# Nanobody recognition of an ABM domain-containing protein

The target is an ABM domain-containing protein from Ceratobasidiaceae.

Target sequence: MSNRYIVYITLTPKSSELLEDVRQVMLNTREMFLGLQGSISHDVGVTDGKVHVIETYESAADAERFEKIPEHDEMIQKLLPIVTPDIAVVKLSTVGASR

Starting nanobody sequence: QVQLQESGGGLVQAGGSLRLSCAASGRTDSIHLIGWFRQAPGKEREFVATVTWSGTSAVYADFVKGRFTLSRDNAKNMVYLQMNSLKPEDTAVYYCGALEQFGNYTKAENYAYWGQGTQVTVSS

Nothing here has been measured; all structures and effects on binding are computed predictions.

## 1. Ser57Gln, Phe102Val and Tyr105Lys

In the binder's CDR3, Phe102 rests against target Ile76, Leu79, Leu80 and Ile87, and Tyr105 against Leu80, Pro85 and Ile87. Ser57, in CDR2, only grazes the target. The triple variant is predicted to bind far more loosely than the parent sequence.

No reliable complex emerges. Losing two aromatic rings from a hydrophobic surface is a plausible cause, although the substitutions cannot be separated.

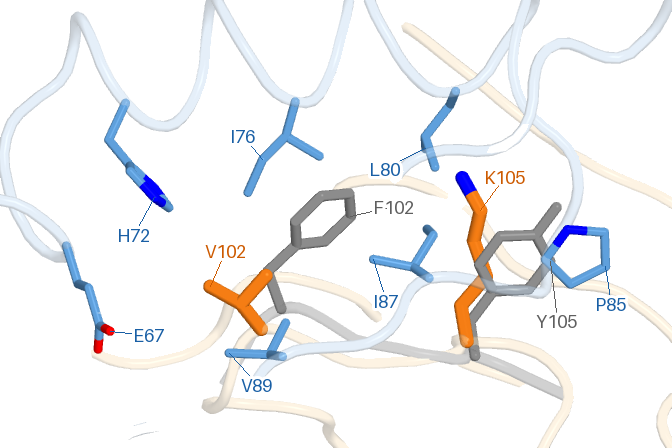
Tyr105Lys and Phe102Val laid onto the parent pose near target Ile76, Leu80 and Pro85, with old side chains gray, new ones orange and target residues blue. In every panel, a dashed line is a polar contact in that particular model; the discussion ignores those that don't recur across predictions.

## 2. Asn104Leu

Binder Asn104, in CDR3, touches target Pro85 and hydrogen-bonds to its backbone, while pairing main chain to main chain with Ile87. Asn104Leu is expected to weaken the complex greatly.

The variant cannot be placed with confidence. Leucine has no side-chain amide, which suggests that the polar contact matters.

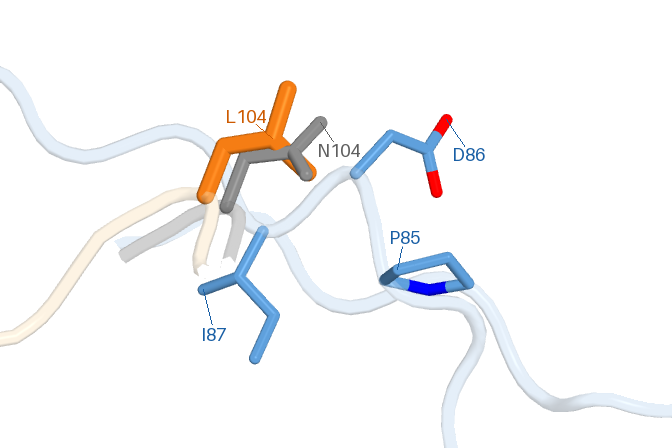
Asn104Leu beside target Pro85, Asp86 and Ile87.

## 3. Tyr105Glu

This substitution replaces the binder ring covering target Leu80, Pro85 and Ile87. Its predicted effect on affinity is strongly detrimental.

No dependable binding geometry is found. A carboxylate is probably costly to bury against these nonpolar residues.

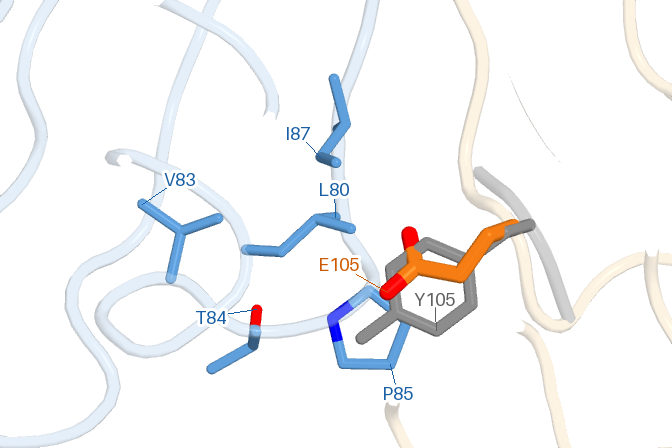
Tyr105Glu laid onto the parent pose near target Leu80, Pro85 and Ile87.

## 4. Ser54Lys

Binder Ser54, in CDR2, hydrogen-bonds to Gln77 on a target helix. Modelled in complex, the Ser54Lys variant is seemingly a stronger binder, and it becomes the parent sequence.

The lysine lies against target Asp73 and forms a salt bridge with it. This charge pairing apparently outweighs the hydrogen bonds to Gln77 lost from binder positions 54 and 56.

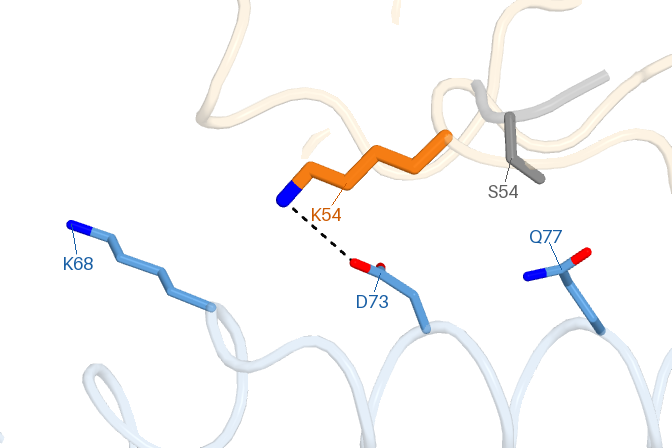
Ser54Lys with target Lys68, Asp73 and Gln77.

## 5. Thr56Asp, Gly103Met and Tyr105Ser

Binder Thr56 brushes target Gln77, Gly103 skims Ile87 and Val89, and Tyr105 covers Leu80, Pro85 and Ile87. Following these substitutions, the modelled complex shows severely impaired binding.

Asp56 makes no lasting contact, Met103 remains peripheral, and Ser105 scarcely reaches target Pro85. The missing ring is the likeliest cause, though it is not isolated here.

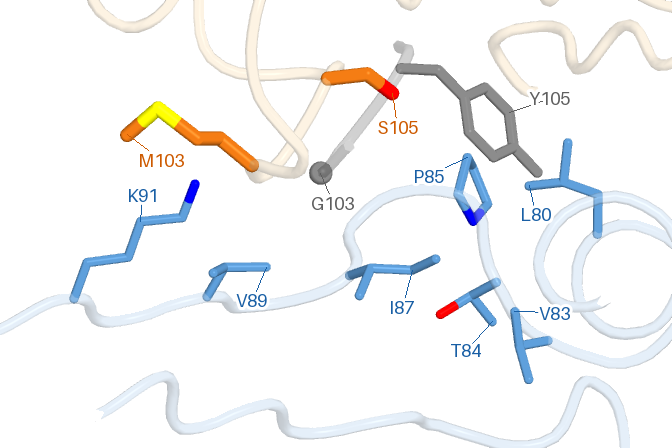
Tyr105Ser and Gly103Met near target Leu80, Pro85, Ile87 and Val89.

## 6. Phe102Tyr

In the current parent sequence, Phe102 contacts target Ile76, Leu80 and Ile87. Phe102Tyr is predicted to impair binding.

Of those partners, tyrosine keeps only Ile76, and a new salt bridge from binder Asp29 to target Lys68 does not compensate. The hydrophobic site seems to accommodate a hydroxyl poorly.

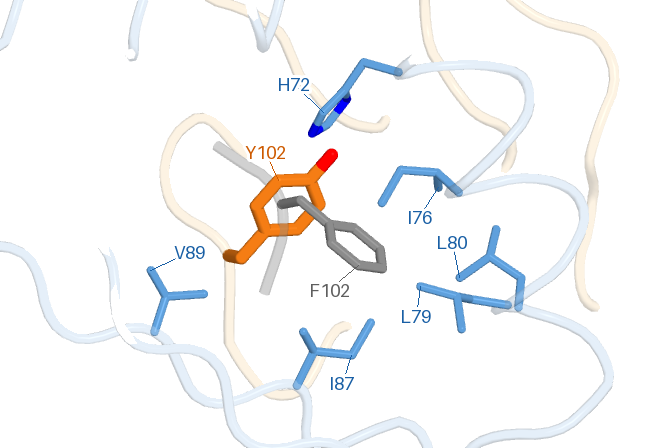
Phe102Tyr among target Ile76, Leu79, Leu80 and Ile87.

## 7. Tyr105Ile

A branched aliphatic side chain replaces the binder ring lying on target Leu80, Pro85 and Ile87. The computed complex is far looser than that of the parent sequence.

Isoleucine retains only Pro85, and binder Asn104 loses its hydrogen bond to that residue. Hydrophobicity alone appears insufficient without the ring's reach and shape.

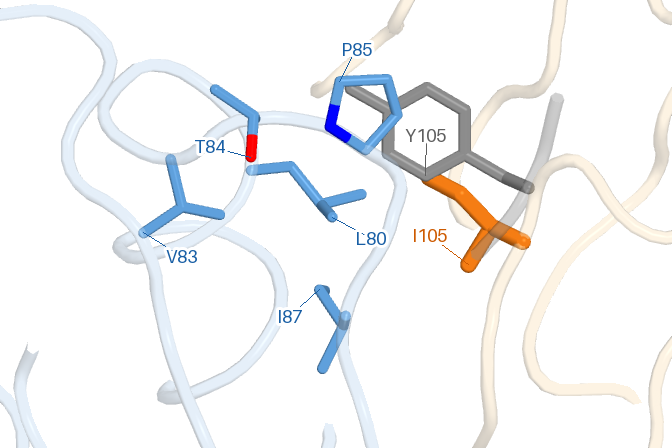
Tyr105Ile beside target Leu80, Pro85 and Ile87.

## 8. Thr56Gln

Binder Thr56 makes only glancing contact with target Gln77. Thr56Gln is expected to leave the complex about as stable as before, and it is not carried forward.

Glutamine touches Gln77 just as lightly, so exchanging these neutral polar groups probably gains and costs little.

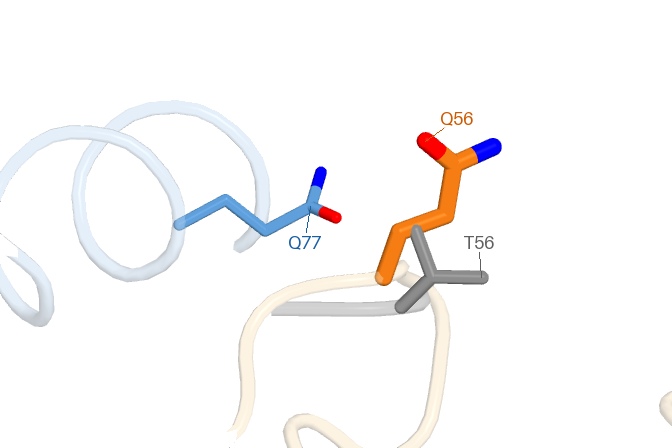
Thr56Gln next to target Gln77.

## 9. Gly55Ser, Asn104Met and Tyr105Met

Binder Gly55 grazes target Gln77, Asn104 bonds to the backbone of Pro85 and Ile87, and Tyr105 covers both of these and Leu80. The predicted effect of replacing all three is strongly detrimental to affinity.

Ser55 gains a hydrogen bond to target Gln77. Met104 keeps the main-chain pairing but loses the bond to Pro85, while Met105 loses Ile87. The CDR3 losses plausibly dominate.

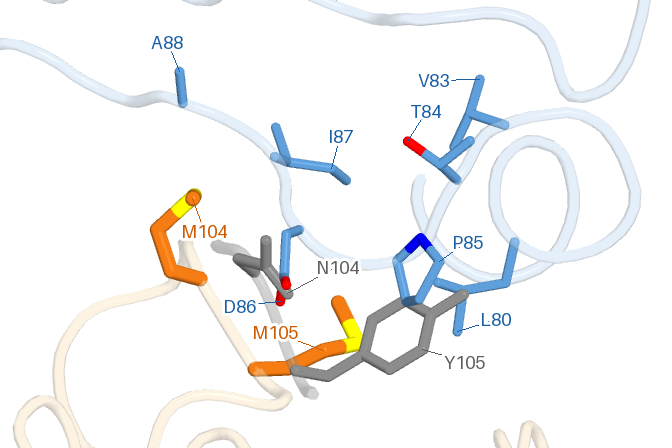
Tyr105Met and Asn104Met with target Leu80, Pro85, Asp86 and Ile87.

## 10. Gly103Asn

Binder Gly103 lies just within reach of target Ile87 and Val89. The modelled Gly103Asn variant appears to bind more strongly, and the substitution joins Lys54 in the parent sequence.

Asparagine still only skims those residues, although binder Leu33 now meets target Leu80. The local contacts do not explain the gain.

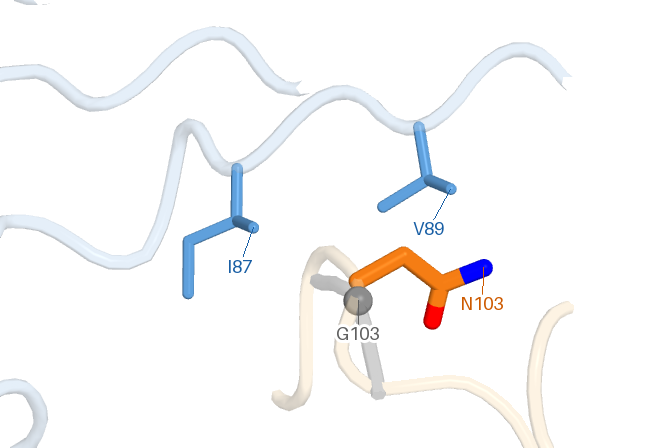
Gly103Asn near target Ile87 and Val89.

## 11. Phe102Ser

Binder Phe102 nestles among target Ile76, Leu79, Leu80 and Ile87. Following Phe102Ser, predicted binding is greatly impaired.

The binder's placement becomes uncertain. Serine is presumably too small and polar to fill this site.

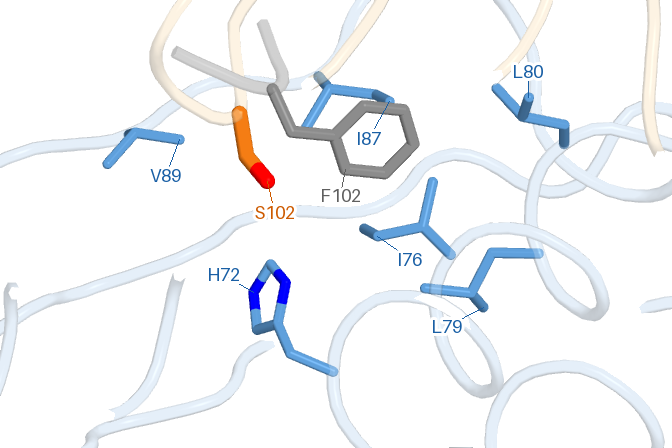
Phe102Ser with target Ile76, Leu79, Leu80 and Ile87.

## 12. Thr52Gln, Lys54Leu and Gly55Thr

In CDR2, Thr52 leans on target Gln77, Lys54 pairs with Asp73, and Gly55 brushes Gln77. Together, the substitutions are predicted to impair binding severely.

All three new residues contact the target helix, but the salt bridge disappears and binder Ser57 loses its hold on Gln77. These losses may outweigh the added packing.

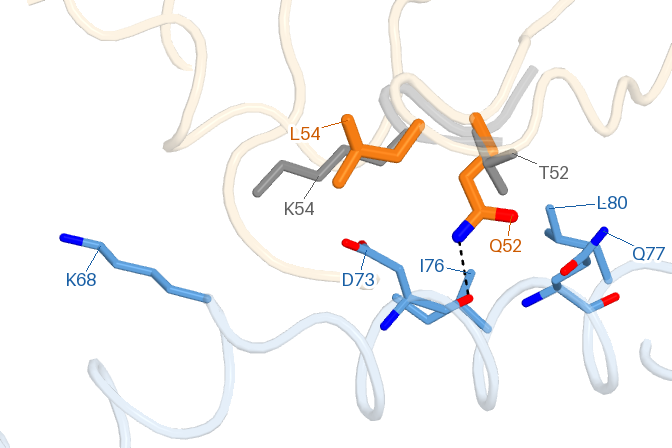
Thr52Gln and Lys54Leu beside target Asp73, Ile76 and Gln77.

## 13. Phe102Asp

An acidic side chain replaces the binder ring set among target Ile76, Leu79, Leu80 and Ile87. Predicted binding is far looser than for the parent sequence.

No credible arrangement results. Aspartate probably both forfeits the packing and resists burial.

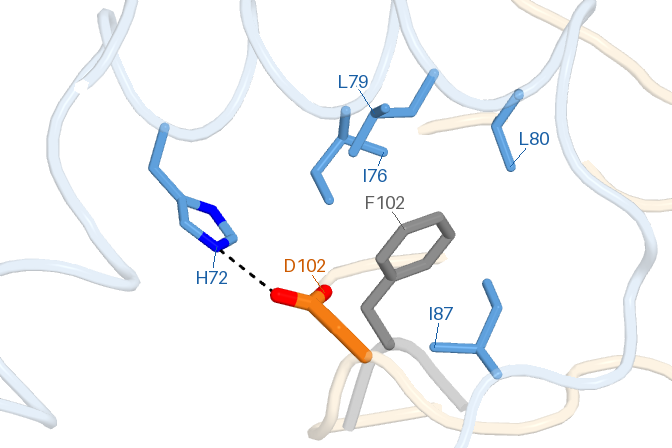
Phe102Asp among target Ile76, Leu79, Leu80 and Ile87.

## 14. Tyr105Ala

Binder Tyr105, which spans target Leu80, Pro85 and Ile87, is trimmed to a methyl side chain. Tyr105Ala is expected to weaken the complex greatly.

Alanine has no persistent contact, and binder His32 and Leu33 also lose packing. Since no charge is introduced, the absence of the tyrosine side chain itself seems responsible.

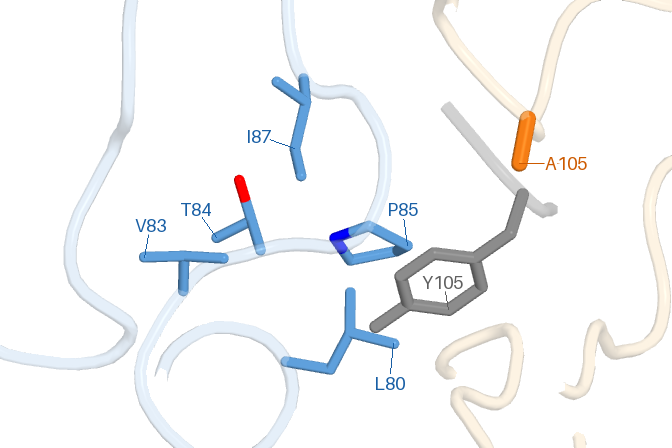
Tyr105Ala near target Leu80, Pro85 and Ile87.

## 15. His32Lys, Thr52Leu and Asn103Arg

Binder His32, in CDR1, contacts target Glu67, His72 and Ile76; Thr52 meets Gln77; and Asn103 skims Ile87 and Val89. The predicted effect on affinity is beneficial, and all three substitutions enter the parent sequence.

Lys32 hydrogen-bonds to target His72 and the Glu67 backbone, and takes over the Asp73 salt bridge from binder Lys54. Leu52 lies against target Ile76 and Gln77, and Arg103 against Val89. Both polar bonding and broader packing may contribute, but no single substitution can be credited.

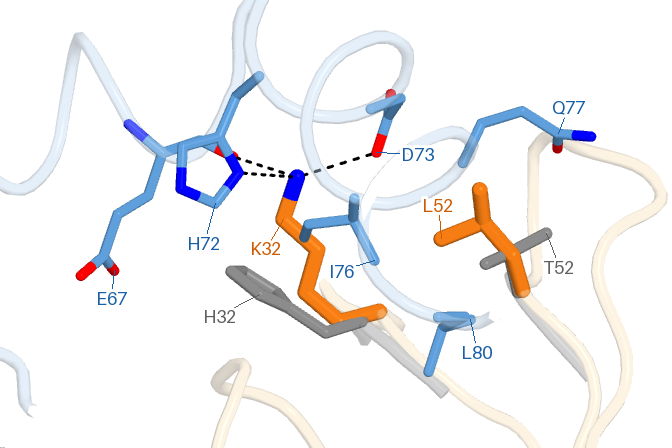
His32Lys and Thr52Leu with target Glu67, His72, Asp73, Ile76 and Gln77.

## 16. Phe102Pro, Arg103Lys and Tyr105Ser

Binder Phe102 and Tyr105 share target Leu80 and Ile87, while Arg103 rests on Val89. In the model, this variant is seemingly a much weaker binder.

It adopts no well-defined position. Removing both rings probably matters more than the conservative exchange between them.

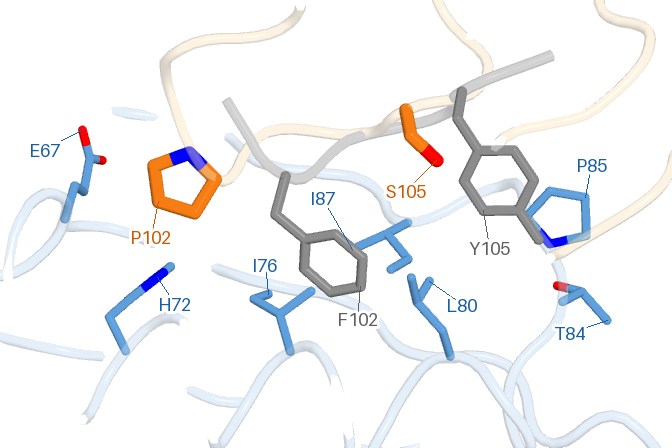
Phe102Pro and Tyr105Ser near target Ile76, Leu80, Pro85 and Ile87.

## 17. Gly55Ser, Thr56Met and Thr106Tyr

Binder Gly55 grazes target Gln77, Thr56 now hydrogen-bonds to it, and Thr106 touches Pro85. Following the substitutions, the computed complex shows impaired binding.

Tyr106 keeps the Pro85 contact and Ser55 bonds to Gln77, but Met56 disengages and binder Ser57 loses its bond to Gln77. Disruption of this CDR2 network may explain the decline.

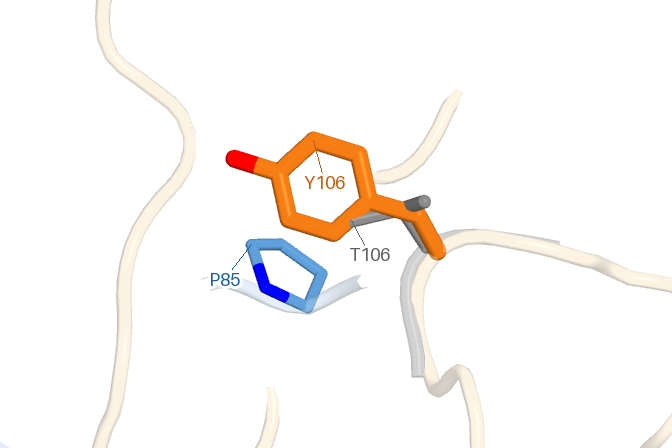
Thr106Tyr beside target Pro85.

## 18. Lys32Ala, Lys54Ser and Arg103Tyr

Binder Lys32 engages target Glu67, His72, Asp73 and Ile76, while Lys54 lies on Asp73 and Arg103 on Val89. These substitutions are predicted to impair binding greatly.

Ala32 loses contact, although Ser54 hydrogen-bonds to target Asp73 and Tyr103 keeps Val89. Binder Asn104 also loses its pairing with target Ile87. Removing both positive charges near Asp73 is a likely contributor.

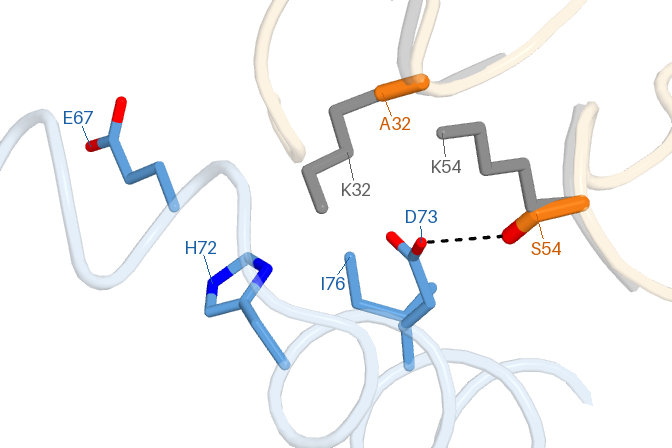
Lys32Ala and Lys54Ser with target Glu67, His72, Asp73 and Ile76.

## What the target asks of a binder

The best design is variant 15, predicted to bind far better than the start, from which it differs by His32Lys, Thr52Leu, Ser54Lys and Gly103Arg.

Final sequence: QVQLQESGGGLVQAGGSLRLSCAASGRTDSIKLIGWFRQAPGKEREFVATVLWKGTSAVYADFVKGRFTLSRDNAKNMVYLQMNSLKPEDTAVYYCGALEQFRNYTKAENYAYWGQGTQVTVSS

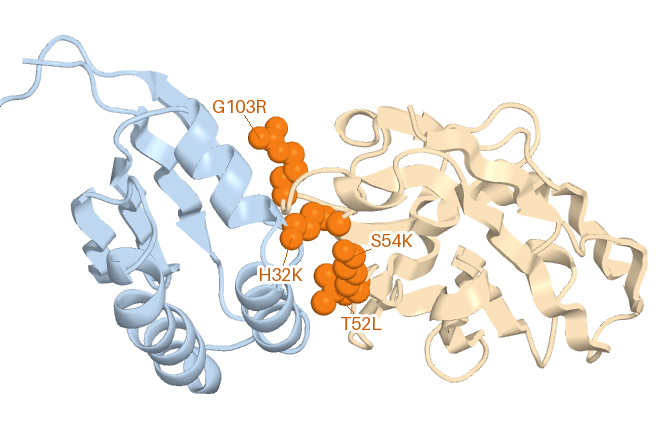
The final complex, with the target pale blue, the binder pale orange and side chains that differ from the start as orange spheres.

The predictions favor a CDR3 that lays Phe102 and Tyr105 across the hydrophobic surface formed by target Ile76, Leu79, Leu80, Pro85 and Ile87, with binder Asn104 hydrogen-bonding to the adjoining loop backbone. Every replacement tested alone at these three positions lowers predicted affinity.

They also favor a lysine within reach of target Asp73, from binder position 32 or 54, and neutral polar residues at 56 and 57 facing target Gln77. Binder Leu52 and Arg103 add packing, although their separate value is unknown.

The changes to avoid, on these predictions, are shrinking or charging either aromatic residue, adding a hydroxyl to Phe102, making position 104 hydrophobic, and leaving target Asp73 without a positive partner.